# Antibody substitutions at the surface of a Rieske domain-containing protein

The target was a Rieske domain-containing protein from Planctomycetaceae.

Target sequence: MRFVPLVAVTDFPPGSAGEYVVEGRIIALFHREEGLFAVEGMCLHAGGPIARGAVQGCLVTCPWHGWQYDLRSGEHALNPRLKLQSFRTHVIDGMICVEWPEADG

Starting antibody Fv, numbered sequentially along each chain: VH: EVQLVESGGGLVQPGGSLRLSCAASGFSIIFRFIHWVRQAPGKGLEWVASIYPAFGKTYYADSVKGRFTISADTSKNTAYLQMNSLRAEDTAVYYCARFISESINTVNLAFAYWGQGTLVTVSS VL: DIQMTQSPSSLSASVGDRVTITCRASQSVYNALAWYQQKPGKAPKLLIYSASTLQSGVPSRFSGSRSGTDFTLTISSLQPEDFATYYCQQLVRNPLTFGQGTKVEIK

Co-folded model of the target and the binder:
Amino acid sequence: MRFVPLVAVTDFPPGSAGEYVVEGRIIALFHREEGLFAVEGMCLHAGGPIARGAVQGCLVTCPWHGWQYDLRSGEHALNPRLKLQSFRTHVIDGMICVEWPEADG
Amino acid sequence: EVQLVESGGGLVQPGGSLRLSCAASGFSIIFRFIHWVRQAPGKGLEWVASIYPAFGKTYYADSVKGRFTISADTSKNTAYLQMNSLRAEDTAVYYCARFISESINTVNLAFAYWGQGTLVTVSS
Amino acid sequence: DIQMTQSPSSLSASVGDRVTITCRASQSVYNALAWYQQKPGKAPKLLIYSASTLQSGVPSRFSGSRSGTDFTLTISSLQPEDFATYYCQQLVRNPLTFGQGTKVEIK
């Protein structure tokens, strides 16, 4: 595993959401009071931007067609078999990083 | 054995310039925030500037913007504070500092590592 | 900018006393608050981070708590080595502001 830096935590206070590209994939990052959450940035329905969705607690609503996901698990709120990939985050000396697999193994 | 050692303090006249150094050992500064914090004689602590060397990302307190420049030389593992247009109110002990280490899925920040400080006196 | 207001500015206490220092943020800083101890001629020393987490090597007589934007540092039984100035600091966003300090003096 390697750590890809995304944003300084002091630029990303609680309530922040952002979109980041890591090796061709869009990652949606959220800073909630419950913690940091990173999920796939494209909604499973039509690819809508998860990072621009309204958040209440740990539920995010895709702005295109209203699909809701639990940020903690990536699971769709009504059908947990539908799931955004979740990514572990690390704060390394004040930088928010995402855990990313090595290219080979 | 994380260590931070400041140097370059001294006596300087108002309007003058001075460059402070923060030499780091026991870790590489390239992917670490390095900070400057100052303390005027008999006064409290004031954050001054921060740098993340890998991106060249810098942050400044309003009191020093346009006059101070933070930089880093990763080959020397050293951060610098270039202080221009110095004023009497810049008189202080200047510390460099580093955040605490890693946390997972949560945010834990504080200045866990400090140098010994270097005194800057701005006086006629 | 987020202002951090400490009280009291100074206090006198005896060895063995319970000491309480408070710090109020002008807006929410969540749990992003640290406490430091500083002795004359020395750099600050981290005591508490994330409002209530004790730094490694810090005696258990030190504790921190949060109620909304009000933060408290408590020394349960003051020791001779605890006479110092104490600072709080918010770390939620730049500028990373400190409280003005609380000097704890021997009575």
């Amino acid at each position: 595993m390697r750590f890809v830096p995304l944003v300084a935590v002091t630029d990303f206070p609680p309530g922040s959401a952002g979109e980041y590209v890591v090796e061709g994939r869009i990652i949606a990052l959220f800073h909630r009071e419950e913690g940091l959450f990173a999920v796939e940035g494209m909604c499973l329905h039509a690819g809508g931007p998860i990072a621009r969705g309204a958040v209440q607690g740990c539920l995010v609503t895709c702005p295109w067609h209203g699909w809701q996901y639990d940020l903690r698990s990536g699971e769709h709120a009504l059908n947990p078999r539908l799931k955004l990939q979740s990514f572990r985050t690390h704060v390394i000396d004040g930088m928010i990083c995402v855990e990313w697999p090595e290219a080979d193994g | 054995e994380v260590q931070l050692v400041e140097s370059g303090g001294g006596l300087v006249q108002p309007g003058g310039s001075l460059r402070l150094s923060c030499a780091a050992s026991g870790f590489s500064i390239i992917f670490r925030f390095i900070h400057w914090v100052r303390q005027a004689p008999g006064k409290g602590l004031e954050w001054v500037a921060s740098i993340y060397p890998a991106f060249g990302k810098t942050y400044y307190a309003d009191s020093v913007k346009g006059r101070f420049t933070i930089s880093a030389d990763t080959s020397k593992n050293t951060a610098y504070l270039q202080m221009n247009s110095l004023r009497a109110e810049d008189t202080a002990v200047y510390y460099c500092a580093r955040f605490i280490s890693e946390s997972i899925n949560t945010v834990n920040l504080a200045f866990a590592y400090w140098g010994q400080g270097t005194l800057v006196t701005v006086s006629s | 900018d987020i202002q951090m207001t400490q009280s009291p500015s100074s206090l006198s206490a005896s060895v063995g006393d319970r000491v309480t220092i408070t710090c109020r943020a002008s807006q929410s800083v969540y749990n992003a608050l640290a406490w430091y101890q500083q002795k004359p001629g020395k750099a600050p020393k981290l005591l508490i981070y994330s409002a209530s987490t004790l730094q490694s090597g810090v005696p258990s007589r030190f504790s921190g708590s949060r109620s909304g934007t009000d933060f408290t540092l408590t020394i349960s039984s003051l020791q001779p080595e605890d006479f110092a100035t104490y600072y709080c600091q918010q770390l939620v966003r730049n500028p990373l502001t400190f409280g003005q300090g609380t000097k704890v003096e021997i009575k």

All structures and binding outcomes here were predicted by computer, and none was measured.

## Side chains of CDR-L1 and CDR-H2

The first variant, Y to R at VL position 30, scored far below the starting design, which served as the baseline. In CDR-L1, the tyrosine had rested against target P14 and E33. Arginine kept P14 but lost E33 despite its complementary charge, suggesting that a flat ring suited this surface better than a flexible, charged chain.

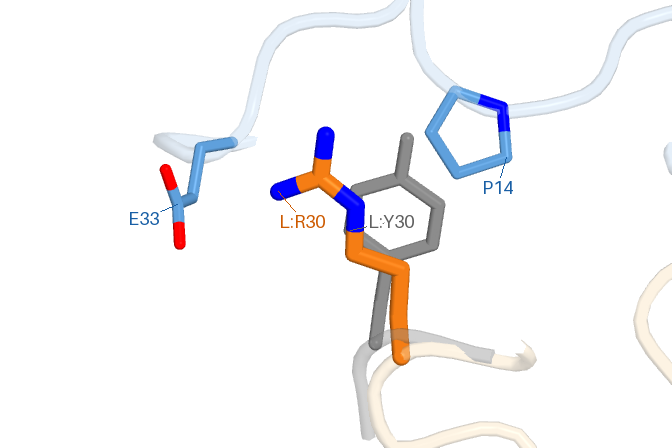
Y to R at VL position 30 near target P14 and E33, with the old side chain gray, the new one orange and target residues blue. Dashes in these pictures mark polar contacts in a single prediction; the text follows the consensus of the predictions, so the two can differ.

Substituting Y to G at VH position 52 was predicted to be severely damaging. This CDR-H2 tyrosine had lain against target M95, and the glycine variant could not be placed reliably on the target. Removing the side chain probably uncovered the methionine and may have loosened the loop.

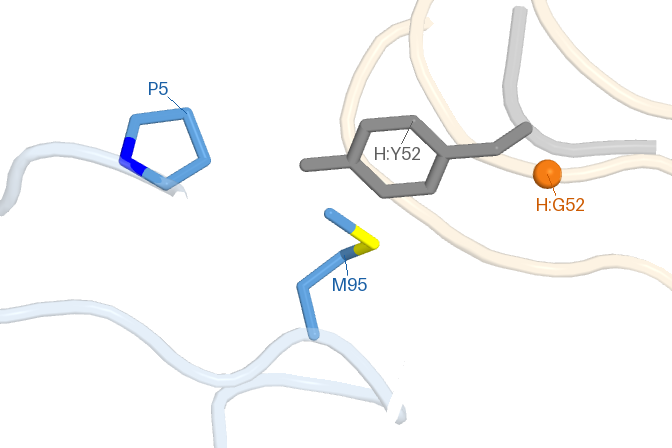
Y to G at VH position 52, with target P5 and M95.

Pairing F to V at VH position 55 with V to T at VH position 107 gave a poorer predicted binder. VH F55 had covered target P5 and M95, whereas valine only grazed P5. In CDR-H3, threonine retained target V9 but lost L36, and nearby contacts with target L36, R88 and H90 disappeared. Both substitutions reduced nonpolar contact, so either could have been responsible.

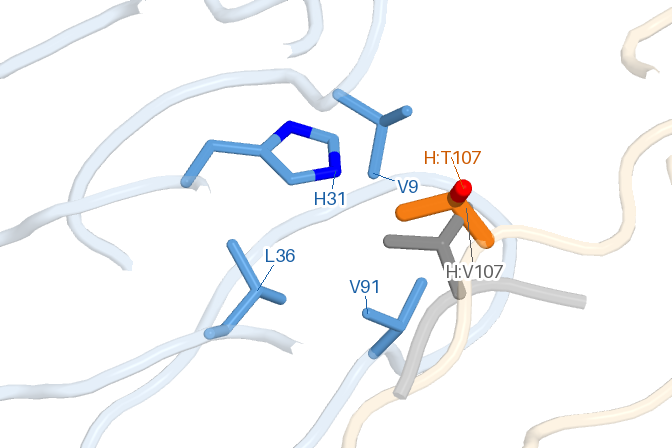
V to T at VH position 107, with target V9, H31, L36 and V91.

## CDR-H3 and CDR-L3

The substitution I to E at VH position 104 was predicted to be tolerated, scoring about level with the baseline. Isoleucine had touched target R88 and H90, while glutamate touched only H90. Neighboring VH N105 also lost hydrogen bonds to the target backbone at L36 and T89. The contacts did not explain why these losses cost so little, and the baseline was retained.

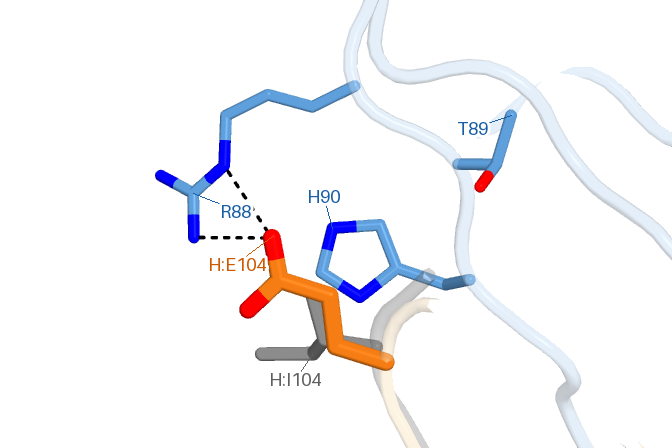
I to E at VH position 104, with target R88, T89 and H90.

With L to A at VL position 96, the design scored below the baseline. This CDR-L3 leucine had only brushed target T10, and alanine made no lasting contact. Elsewhere, VH F33 lost target M95, although VH K57 gained a salt bridge to target D11 and VL Y30 found new contacts. The leucine may have mattered mainly as support for surrounding loops.

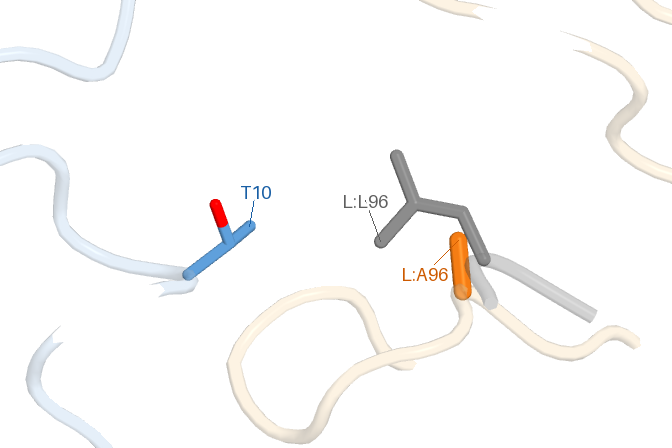
L to A at VL position 96, with target T10.

Combining S to D at VH position 103 with L to N at VL position 96 was predicted to impair binding greatly. Aspartate preserved the serine's backbone hydrogen bond to target V91. Asparagine lost the leucine's slight contact with target T10, which instead formed a hydrogen bond with VL N94. These small shifts did not account for the drop, though an unpaired charge or weaker loop support might have contributed.

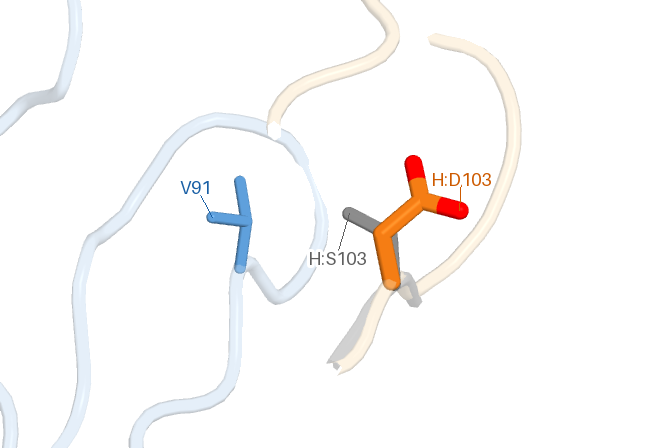
S to D at VH position 103, with target V91.

A variant carrying F to Y at VH position 99, L to H at VH position 109 and Y to H at VL position 30 was a much poorer predicted binder. The original residues had lain against target D93 and G94, V9, and P14 and E33, respectively. No dependable binding orientation emerged afterward. Added polarity at closely packed sites was a plausible cause, but no single substitution could be blamed.

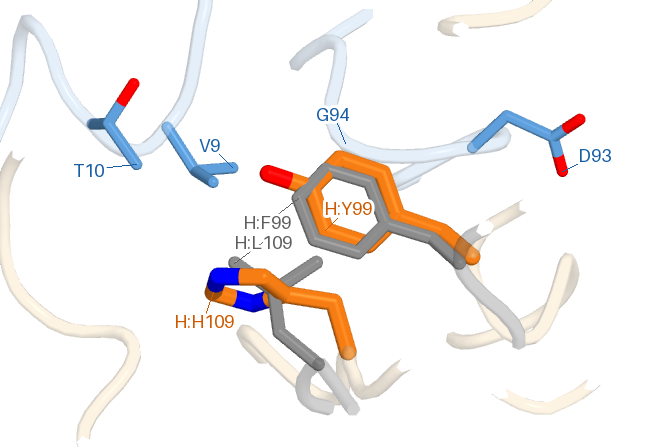
F to Y at VH position 99 and L to H at VH position 109, with target V9, T10, D93 and G94.

## CDR-H1 and the target's D93 loop

Together, F to T at VH position 33, Y to L at VH position 59 and N to D at VH position 105 scored below the baseline. In CDR-H1, threonine traded the phenylalanine's contacts with target A8, G94 and M95 for contact with D93, including a hydrogen bond to its backbone. Aspartate kept the asparagine's bonds to target L36 and T89. Leucine lost the tyrosine's hydrogen bond and packing with target D11, a possible but unisolated cause of the decline.

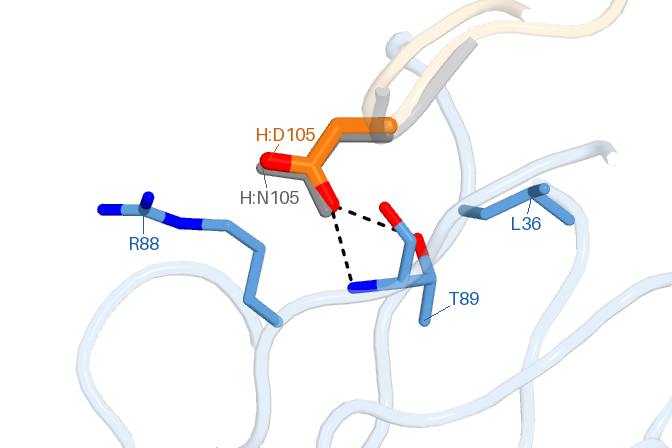
N to D at VH position 105, with target L36, R88 and T89.

On its own, F to N at VH position 33 was predicted to be advantageous, and it became the baseline. Asparagine gave up target A8 and G94, kept M95, and hydrogen-bonded to both the backbone and side chain of D93. Meanwhile, VH Y52 reached target A8, VH F55 reached L6 and VH F31 reached I92. The small amide apparently satisfied the target loop's polar groups while letting its neighbors settle closer, outweighing the lost salt bridge between VH R32 and target D93.

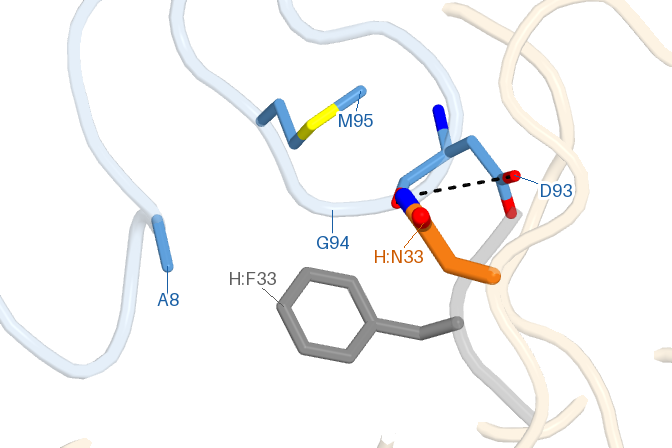
F to N at VH position 33, with target A8, D93, G94 and M95.

Introducing N to S at VH position 33 alongside I to G at VH position 100 was predicted to impair binding. Serine still hydrogen-bonded to target D93, but lost the bond to its backbone and the packing against D93 and M95. Glycine removed the isoleucine's glancing contact with target D93, and the salt bridge from VH R98 to that residue vanished. Serine may have been too short, or glycine may have loosened CDR-H3.

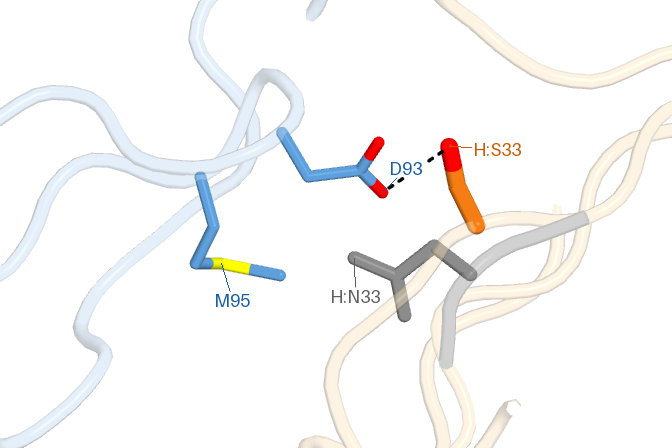
N to S at VH position 33, with target D93 and M95.

## CDR-H3 along the target strand and its neighboring loops

Changing N to G at VH position 105 left predicted binding essentially unchanged, so the baseline stood. Glycine lost the asparagine's side-chain hydrogen bonds to target T89 but kept the backbone bonds to L36 and T89. The side chain therefore appeared dispensable.

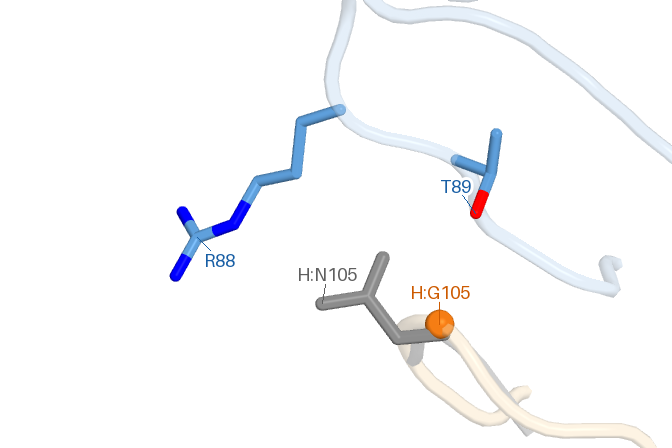
N to G at VH position 105, with target R88 and T89.

A variant with F to L at VH position 55, I to E at VH position 104 and N to G at VH position 105 scored above the baseline and replaced it. Leucine covered the same target residues as phenylalanine: P5, L6, V7, A8 and M95. Glutamate kept target H90 but lost R88, and glycine retained only the backbone bonds to target L36 and T89.

Both CDR-H3 substitutions had been neutral separately, so leucine may have fitted the nonpolar strand better. It was never tested alone, however, and glycine might instead have helped the loop accommodate glutamate. The contacts did not settle the question.

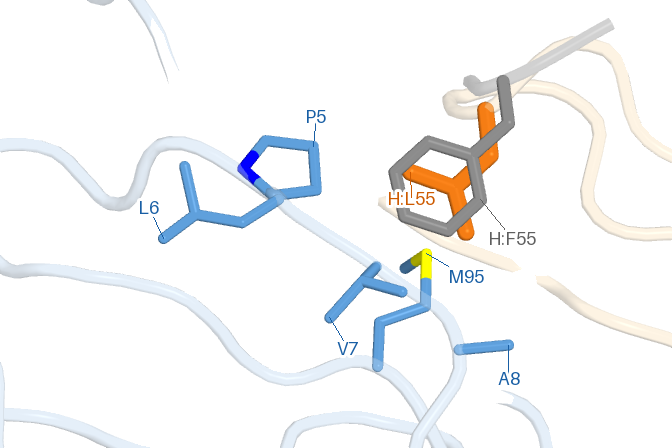
F to L at VH position 55, with target P5, L6, V7, A8 and M95.

The pair E to Y at VH position 102 and A to M at VL position 32 made a better predicted binder, and both were carried forward. In the preceding baseline, glutamate had only packed against target I92. Tyrosine kept that contact and added packing and a hydrogen bond with H90. Methionine reached target P14, where alanine had made no lasting contact. Each larger side chain covered more target surface, so either or both could have helped.

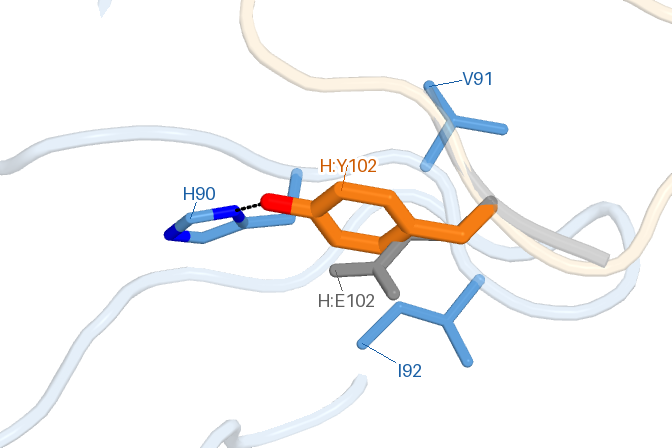
E to Y at VH position 102, with target H90, V91 and I92.

Substituting N to F at VH position 33 and Y to E at VH position 102, both reversions, was predicted to be strongly damaging. Phenylalanine regained target A8 and G94 but lost the asparagine's hydrogen bonds to D93. VH Y52 and L55 both lost target A8, although VH R32 recovered its salt bridge. Glutamate still hydrogen-bonded to target H90 but no longer packed against it. The result agreed with the earlier advantage of asparagine without isolating the tyrosine's share.

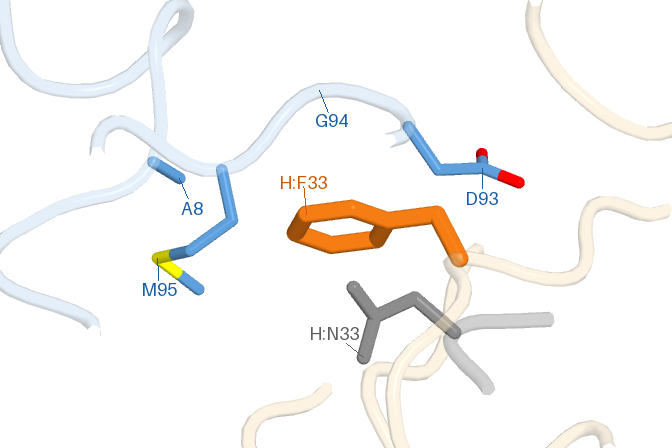
N to F at VH position 33, with target A8, D93, G94 and M95.

## The flanks of CDR-H1 and CDR-H2

The variant S to T at VH position 28 scored about the same as the baseline and was not kept. Neither residue made lasting contact with the target, so the extra methyl group probably had little to act on.

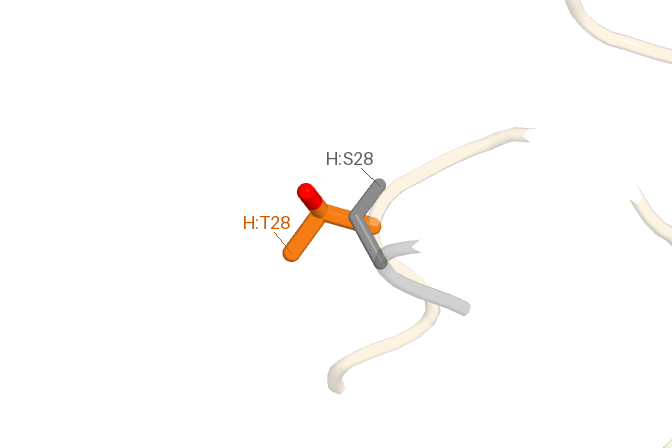
S to T at VH position 28, with no target residue near enough to be drawn.

With L to R at VH position 55 and L to I at VL position 96, the design scored far below the baseline. Arginine hydrogen-bonded to the target backbone at P5 and L6 but lost the leucine's packing against P5, V7, A8 and M95. VH N33 also lost target M95 and a hydrogen bond to D93. Isoleucine made firmer contact with target T10 than leucine had. Placing a charge on the nonpolar patch seemed the likelier cause, though VL position 96 could not be excluded.

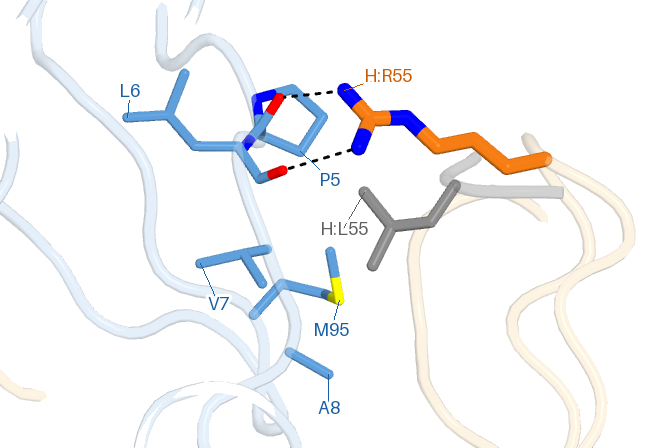
L to R at VH position 55, with target P5, L6, V7, A8 and M95.

## The whole interface

The best design carried VH N33, L55, Y102, E104 and G105 together with VL M32, and it was a far better predicted binder than the start. Its confidently modelled interface also showed a salt bridge between VH E104 and target R88, which had not appeared when that substitution was introduced.

Final sequence: VH: EVQLVESGGGLVQPGGSLRLSCAASGFSIIFRNIHWVRQAPGKGLEWVASIYPALGKTYYADSVKGRFTISADTSKNTAYLQMNSLRAEDTAVYYCARFISYSEGTVNLAFAYWGQGTLVTVSS VL: DIQMTQSPSSLSASVGDRVTITCRASQSVYNMLAWYQQKPGKAPKLLIYSASTLQSGVPSRFSGSRSGTDFTLTISSLQPEDFATYYCQQLVRNPLTFGQGTKVEIK

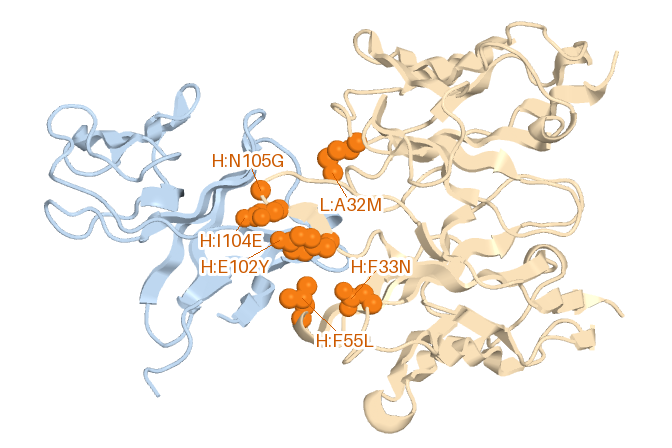
The final complex, with the target pale blue, the binder pale orange and side chains that differ from the start as orange spheres.

Around target D93, the predictions favored a small hydrogen-bonding amide at VH position 33, accompanied by the VH R98 salt bridge and VH F99 packing. On the target patch formed by P5, V7, A8 and M95, they favored an aromatic ring at VH position 52 and a sizable nonpolar residue such as leucine at VH position 55.

Along target T89 to D93, the favored design paired its backbone with the target's through VH positions 101, 103 and 105, with no side chain needed at 105. It placed tyrosine at VH position 102 against target H90 and I92, and tolerated an acid at VH position 104. Nonpolar VH V107 and L109 covered target V9, VH Y59 hydrogen-bonded to target D11, and VL Y30 and M32 met target P14. Several of these preferences rested only on combined substitutions.

The predictions argued against removing the ring from VL Y30 or VH Y52, shrinking VL L96, or putting polar and charged groups on the nonpolar patches. They favored keeping those patches covered and adding hydrogen bonds where doing so preserved the surrounding packing.